Changes to an antibody Fv designed against an archaeal MoaF-like protein

The antibody covers a patch of strands and loops on a MoaF-like domain-containing protein from Archaea, a surface that mixes aromatic, aliphatic and charged side chains. All structures and outcomes here are computed predictions, and none has been tested experimentally.

Target sequence: MRDFVGTTFEHEWTEGAYTGVIYRVEFISDTMLRWTGIAGFAKGRSDIQKYTLQKINDTISQFSWLANDGLSVIITYNFVTMRSFGVISTKTEQHVLRGSLRKLNSQ

Starting Fv: VH: QVQLQESGPGLVKPSETLSLTCAVSGHFNSSNVDWGWIRQPPGRGLEWIGSIDHSGITYTNPSLKSRATISVDTSKNQFSLKLNSVTAADTAVYYCARFSYFPPGFDYWGQGTLVTVSS VL: DIQLTQSPSFLSASVGDRVTIICRASQGIYNMLAWYQQKPGKAPKLLIYASSYLHSGVPSRFSGSGSGTEFTLTISSLQPEDFATYYCQQYGTNPLTFGQGTKVEIK

Here is the predicted structure of the unmutated complex.
């Protein structure tokens, strides 16, 4: 599963507060990804995000970060089922999200 | 924890430029928010004028795009609106507001400032 | 542009009444709709985001529902402090747009 580095995925939130938001997610390294908004309020936005990798097993990895405004993001990908699970938290609110992945061409 | 406050002239003559500044206290440098301007003509509804994101890219209501400029001064934690060639139709209360993406919404607003366009 | 139309534009109600306000979008916006309350001389206050999620500190008598093109704000038992104008607002696509407002007045 370390072969996800250098791979790009299309990631759609399908359940929760961010349903319909779609990102293109490129894993640049074990610590860096680029996301590009494809649909929803994120459309047209892009950034490079430093993340912490936790390999749960050979098929499941977790990516997390803490933004400088205190936003906590934890995202888990299952590379076999192509499902994702997210927890996005502020000081006062927590949002549990579910999504789907599609592997894109590695060009 | 975030506070916004508008400042600028309350009276502007027709054909001149309306210029407002929003001072932000609290965390300004966030990639998860946009800084916006919204106006409300007296007794009427709300109109989004535009926003500026963390990278300095502006998004402007097409109805105002030829006249409205939004800018940011990160050294002062301020963002600004200039609206050119004003008419009486631009008389409104002008709000600055923060649009959060997580969770989404305009969660912090300034108190609003009335700008009257009158000869 | 996405036009939001609220129904009714005006209503008269008594303390304790159940109040329902409808917002219709001219195009599908998933659940990317917020509700705001505005009292005279004050800035709007965020009540609900993502159609149905209460913003922190908002009383539980407020609720929201809907997805796609039709959305509802409900106040289960109107309180004296709830007499105000209510706006829906979509954030699914730029330009951001508001409904025309619904003024709730004492009967």
């Amino acid at each position: 599963m370390r072969d996800f580095v250098g791979t790009t995925f299309e990631h759609e939130w399908t359940e929760g507060a961010y349903t319909g938001v779609i990102y293109r997610v490129e894993f640049i390294s074990d610590t860096m990804l680029r996301w590009t908004g494809i649909a929803g309020f994120a459309k047209g936005r892009s950034d490079i995000q430093k993340y912490t990798l936790q390999k749960i097993n050979d098929t499941i990895s977790q990516f997390s970060w803490l933004a400088n405004d205190g936003l906590s993001v934890i995202i888990t990908y299952n590379f076999v089922t192509m499902r994702s699970f997210g927890v996005i938290s502020t000081k006062t609110e927590q949002h549990v999200l579910r999504g789907s992945l599609r592997k894109l061409n590695s060009q | 924890q975030v506070q916004l406050q508008e400042s600028g002239p309350g009276l502007v003559k027709p054909s001149e430029t309306l210029s407002l500044t929003c001072a932000v206290s609290g965390h300004f440098n966030s990639s998860n928010v946009d800084w916006g301007w919204i106006r409300q003509p007296p007794g009427r509804g709300l109109e989004w004028i535009g926003s500026i994101d963390h990278s300095g890219i502006t998004y402007t209501n097409p109805s105002l795009k030829s006249r409205a400029t939004i800018s940011v001064d990160t050294s002062k934690n301020q963002f600004s609106l200039k609206l050119n060639s004003v008419t009486a139709a631009d008389t409104a209360v002008y709000y600055c507001a923060r649009f959060s993406y997580f969770p989404p919404g305009f969660d912090y607003w300034g108190q609003g400032t009335l700008v009257t366009v009158s000869s | 542009d996405i036009q939001l139309t609220q129904s009714p534009s005006f209503l008269s109600a008594s303390v304790g009444d159940r109040v329902t306000i409808i917002c219709r979008a001219s195009q599908g916006i998933y659940n990317m709709l917020a509700w705001y309350q505005q009292k005279p001389g004050k800035a709007p206050k965020l009540l609900i985001y993502a159609s149905s999620y209460l913003h922190s500190g908002v009383p539980s008598r407020f609720s929201g529902s809907g997805s796609g093109t039709e959305f509802t704000l409900t106040i289960s038992s109107l309180q004296p402090e709830d007499f105000a104008t209510y706006y829906c607002q979509q954030y699914g696509t730029n330009p951001l747009t508001f409904g025309q407002g619904t003024k709730v007045e004492i009967k």

HC and LC mark the antibody's heavy and light chains, and residues with neither label belong to the target. Numbering is sequential along each chain. Each step is made on the current lead, initially the starting design, and compared with it.

Step 1 is HC D34E, lengthening a CDR-H1 acid that forms a salt bridge with R45. The change is predicted to be neutral and is not kept. Glutamate preserves the bridge, and new packing on D47, R45 and F41 may offset the loss of polar contacts elsewhere, including the bridge from HC D53 to R45.

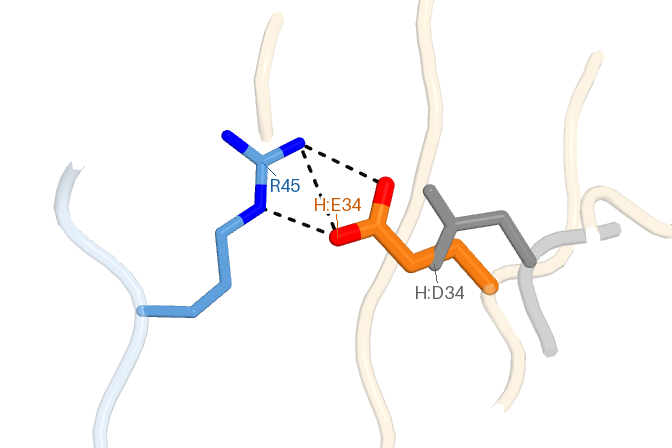
HC D34E beside R45, with the old side chain gray, the new one orange and target residues blue. Only one of the repeated predictions is pictured each time, with dashes for its possible hydrogen bonds; some don't hold up in repeat predictions, and the text doesn't count them.

Step 2, HC P104L, replaces a CDR-H3 proline resting on Y18. Computed binding stays about level, so proline remains. Leucine reaches A17 and F41 as well as Y18, suggesting room for a larger nonpolar group but little reward for it.

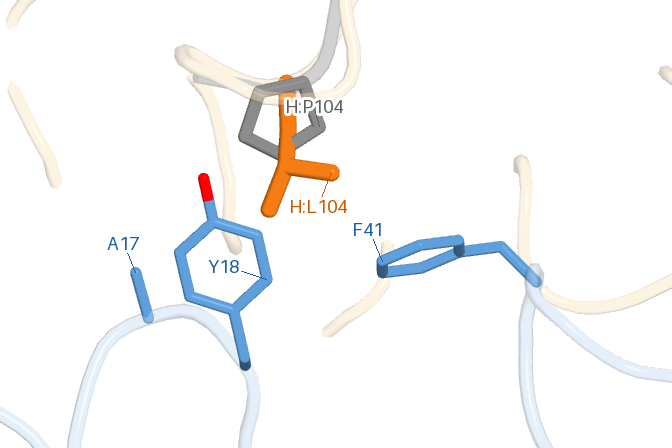
HC P104L with target A17, Y18 and F41.

Step 3 is HC Y101L. This CDR-H3 tyrosine packs against F41 and R45 while its backbone hydrogen-bonds to Y18. Computed binding goes down, and the change is dropped. Leucine still meets F41 and R45, but the Y18 bond and the HC D53 salt bridge disappear. A flat ring probably suits the neighbouring phenyl and guanidinium groups better than a branched chain.

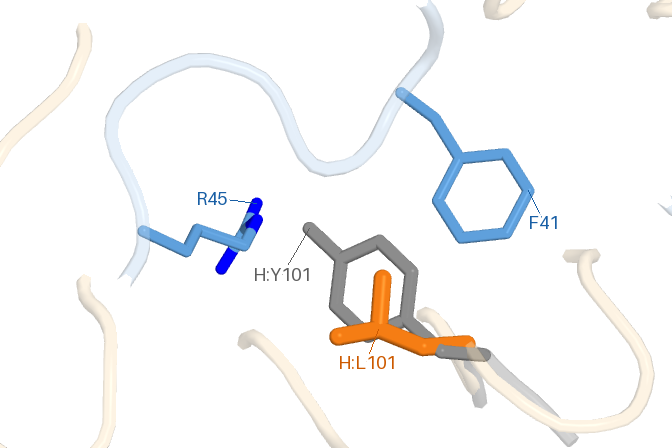
HC Y101L with target F41 and R45.

In step 4, LC M32V shortens a CDR-L1 methionine lying against G20, G40 and F41. The result is a large predicted loss, and methionine stays. No reliable bound arrangement emerges, so there are no new contacts to interpret. Valine may simply be too short to reach the surface that the glycines leave exposed.

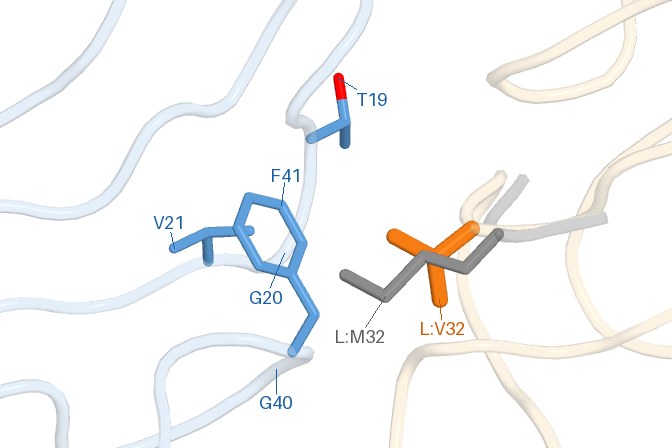
LC M32V with target T19, G20, V21, G40 and F41.

Step 5, HC D53E, extends the CDR-H2 acid that also pairs with R45. There is no clear predicted gain or loss, and the current lead stands. The salt bridge survives, while HC Y59 and HC Y101 add contacts to R45. The flexible arginine seems to accommodate either acid length.

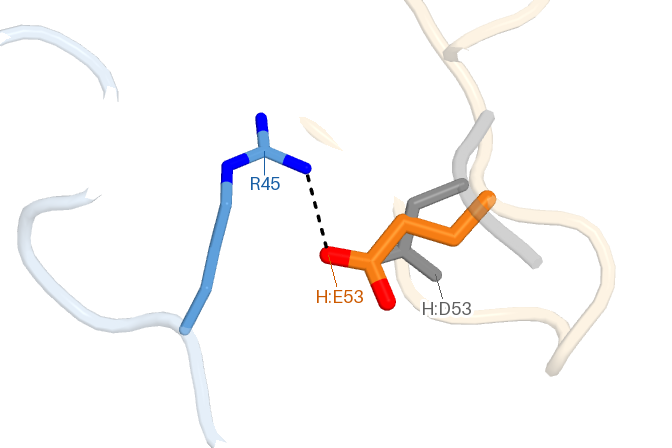
HC D53E with target R45.

Step 6 is LC Y30R + LC S56K. The CDR-L1 tyrosine packs on G20, and the CDR-L2 serine hydrogen-bonds through its backbone to E93. The pair is predicted to be deleterious and is discarded. Arginine still covers G20 and bonds to its backbone, but lysine lies against T92 and the E93 bond is gone. Hydrogen bonds to Y18 and G16 also vanish. These losses may explain the result, though neither change can be singled out.

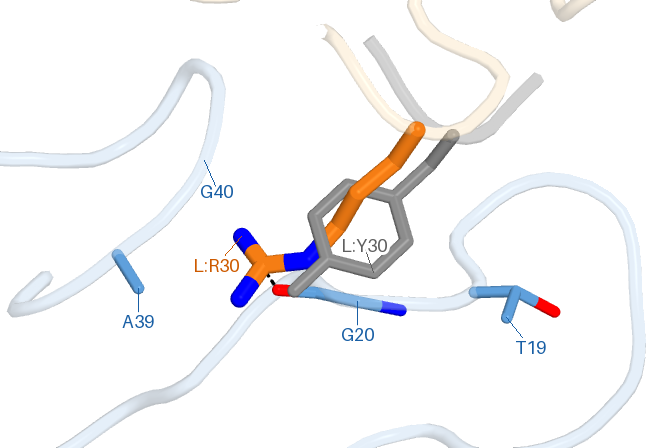
LC Y30R with target T19, G20, A39 and G40.

Step 7, LC N31V, removes a CDR-L1 amide that hydrogen-bonds to the backbone of G16. Computed binding goes up, and this design becomes the current lead. Valine only grazes G16, A17 and T19, while HC Y59 and HC Y101 gain contacts with R45. The original bond may barely have repaid the cost of stripping water from the amide, but the local contacts do not explain the gain.

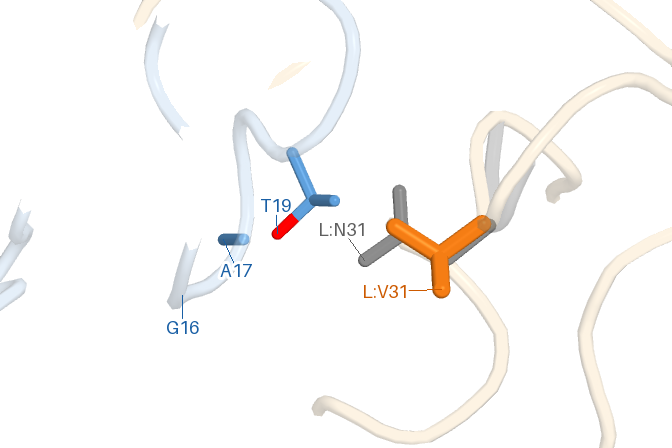
LC N31V with target G16, A17 and T19.

Step 8 is HC Y59K + LC G92K. The CDR-H2 tyrosine now packs on R45, and the CDR-L3 glycine skims G40 and F41. This design is expected to be a stronger binder, and both changes are carried forward. The lysines make only slight contact, HC K59 with K43 and R45, and LC K92 with G40 and F41. Elsewhere, HC S31 gains a backbone bond to R45 and packing on D69 and F41 increases, while HC D34 loses its salt bridge. The benefit may be indirect and cannot be assigned to either lysine.

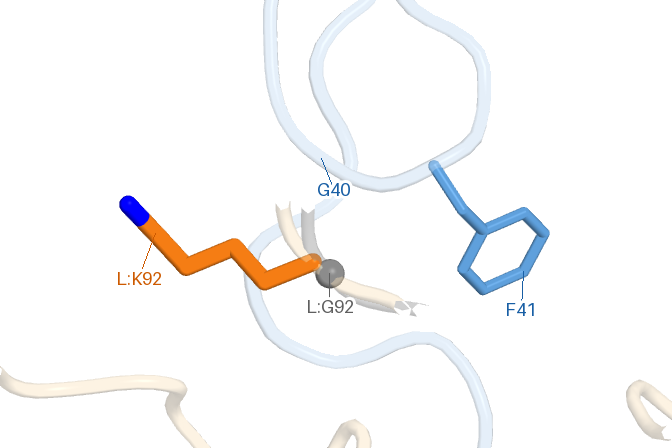
LC G92K with target G40 and F41.

Step 9, HC N29G, strips the side chain from a CDR-H1 residue whose backbone bonds to N68. It is predicted to be neutral and is not adopted. Glycine makes the same bond, so the asparagine side chain appears to add little.

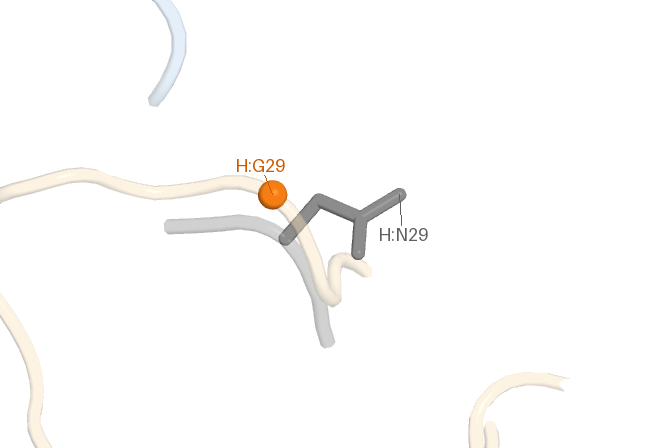
HC N29G, with no target residue close enough to be drawn.

Step 10 is HC S31G, at a nearby serine whose backbone bonds to R45. Computed binding hardly moves, leaving the current lead in place. The bond persists with glycine, which suggests that the serine hydroxyl is dispensable.

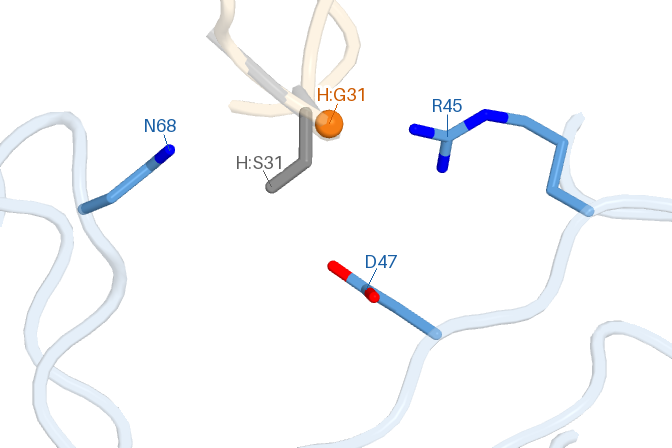
HC S31G with target R45, D47 and N68.

Step 11, HC F102D, puts an acid in place of the CDR-H3 ring that packs against Y18, L71 and I88. A predicted loss follows, and phenylalanine is retained. Aspartate hydrogen-bonds to Y18 and still touches L71 but no longer reaches I88, and several CDR-H1 contacts with N68 and D69 fall away. One new bond to Y18 probably cannot pay for placing a charge in this hydrophobic cluster.

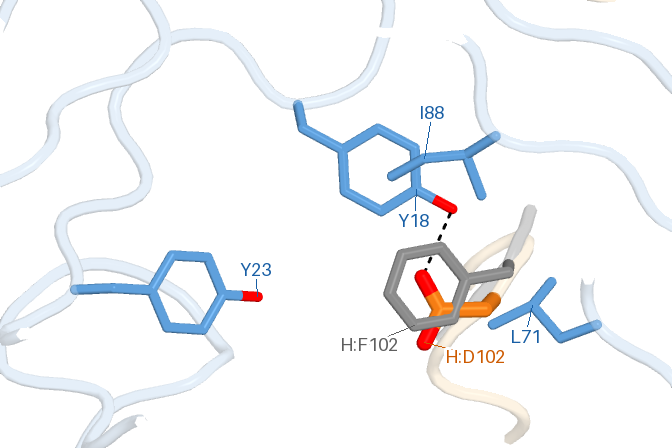
HC F102D with target Y18, Y23, L71 and I88.

Step 12 is HC Y101E, returning to the tyrosine that packs on F41 and R45 and bonds through its backbone to Y18. Computed binding goes down sharply, and the change is rejected. Glutamate keeps the Y18 bond and the F41 contact and adds a bond to Y23, but it leaves R45, and HC N32 lets go of D69. Together with the leucine result, this points to the aromatic side chain as the important feature.

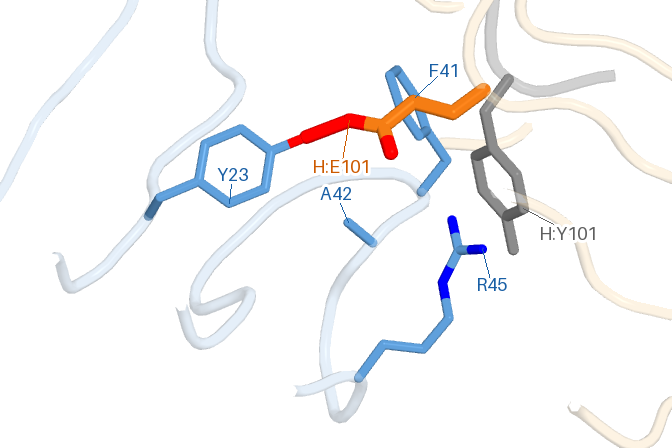
HC Y101E with target Y23, F41, A42 and R45.

In step 13, LC Y91F removes the hydroxyl from a CDR-L3 tyrosine packed against F41. The variant is expected to be a weaker binder, so tyrosine stays. Phenylalanine still packs on F41, and the small shifts around N68 and D69 offer no clear explanation. The hydroxyl might help organize the antibody's own loops.

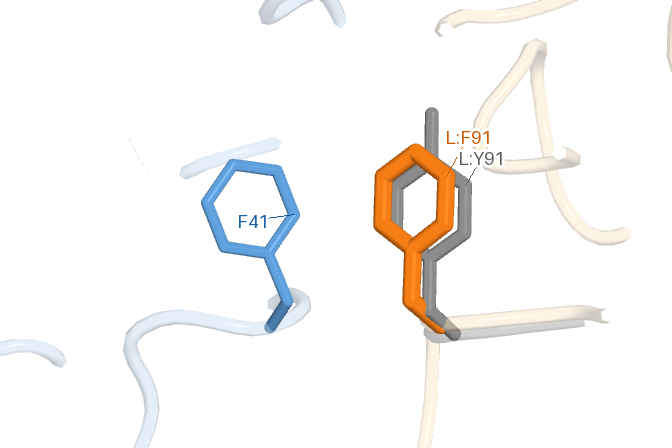
LC Y91F with target F41.

Step 14 is HC F102L + HC P104D. The phenylalanine contacts Y18, L71 and I88, and the proline now touches both Y18 and F41. The pair is predicted to be strongly deleterious and is set aside. The complex has no dependable modelled arrangement. Losing the aromatic ring, placing an acid against aromatic residues or loosening CDR-H3 could each contribute.

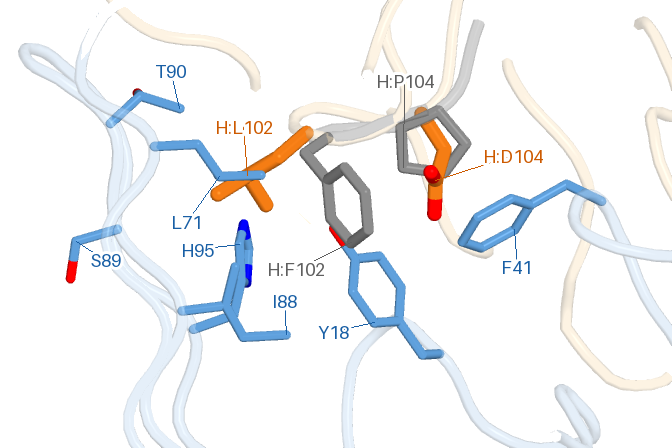
HC F102L + HC P104D with target Y18, F41, L71, I88, S89, T90 and H95.

Step 15 is HC N32K + LC M32F. The asparagine packs against and hydrogen-bonds to D69, while the methionine covers G20, V21, G40 and F41. The predicted loss is large, and neither change is kept. Phenylalanine retains the methionine's partners, but lysine only brushes D47, D69 and L71, and neighbouring contacts from HC N29 and HC S30 are lost. Disruption of CDR-H1 is a plausible cause, although a poor fit of the rigid ring cannot be excluded.

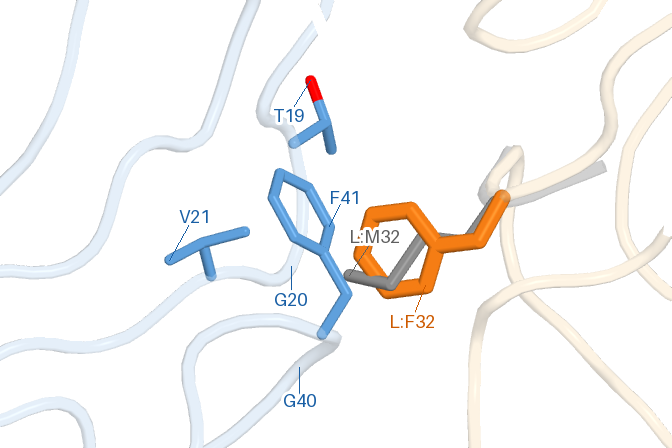
LC M32F with target T19, G20, V21, G40 and F41.

Step 16, HC S31R, gives a long basic side chain to the position whose backbone bonds to R45. It brings a predicted gain and becomes the current lead. Arginine keeps that bond, packs against D47 and forms a salt bridge with it. Since glycine here made no clear difference, the gain likely comes from reaching an acid that the small residues leave unpaired.

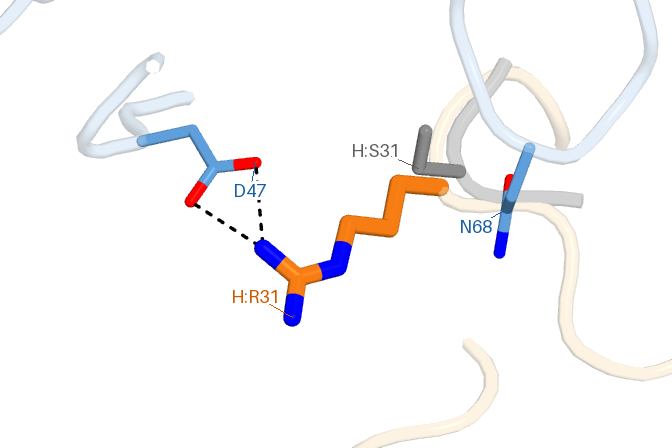
HC S31R with target D47 and N68.

Step 17 tries HC D34E again, now that the aspartate has no steady contact with the target. Computed binding is essentially unchanged, and aspartate stays. Glutamate restores the salt bridge to R45, but HC R31 and HC Y101 lose their contacts with that arginine. The antibody seems to be exchanging one way of holding R45 for another.

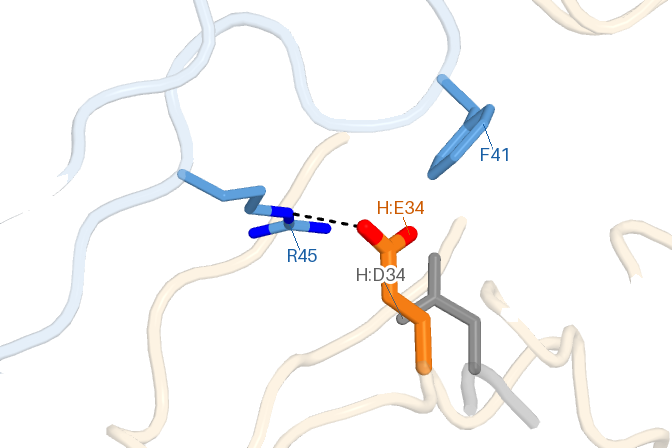
HC D34E with target F41 and R45.

The best design is the one from step 16, carrying HC S31R + HC Y59K + LC N31V + LC G92K. It shows a large predicted gain over the start, and its interface is modelled with confidence.

Final Fv: VH: QVQLQESGPGLVKPSETLSLTCAVSGHFNSRNVDWGWIRQPPGRGLEWIGSIDHSGITKTNPSLKSRATISVDTSKNQFSLKLNSVTAADTAVYYCARFSYFPPGFDYWGQGTLVTVSS VL: DIQLTQSPSFLSASVGDRVTIICRASQGIYVMLAWYQQKPGKAPKLLIYASSYLHSGVPSRFSGSGSGTEFTLTISSLQPEDFATYYCQQYKTNPLTFGQGTKVEIK

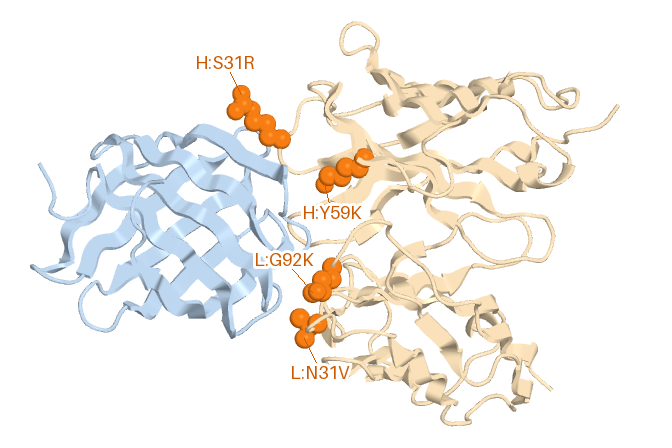
The final complex, with the target pale blue, the antibody pale orange and side chains that differ from the start as orange spheres.

The predictions favor a binder that covers the target's nonpolar center with aromatic rings: HC Y101 against F41 and R45, HC F102 against Y18, L71 and I88, and LC Y91, with its hydroxyl, against F41. They also favor the long, flexible LC M32 over G20, V21, G40 and F41, and accept proline or leucine at HC 104. At the edges, they favor arginine at HC 31 to pair with D47, and valine over asparagine at LC 31. The lysines at HC 59 and LC 92 are supported only as a pair. HC S30 and HC N32 hold D69, and LC Y49 and LC Y53 cover the region of E93, H95 and A17, though none of these was changed on its own.

The changes to avoid, by these predictions, are acids at HC 101 or HC 102, leucine in place of HC Y101, and a short branched residue at LC 32. Lengthening the acids around R45 brings no computed benefit, and a new hydrogen bond does not appear to make up for lost aromatic packing.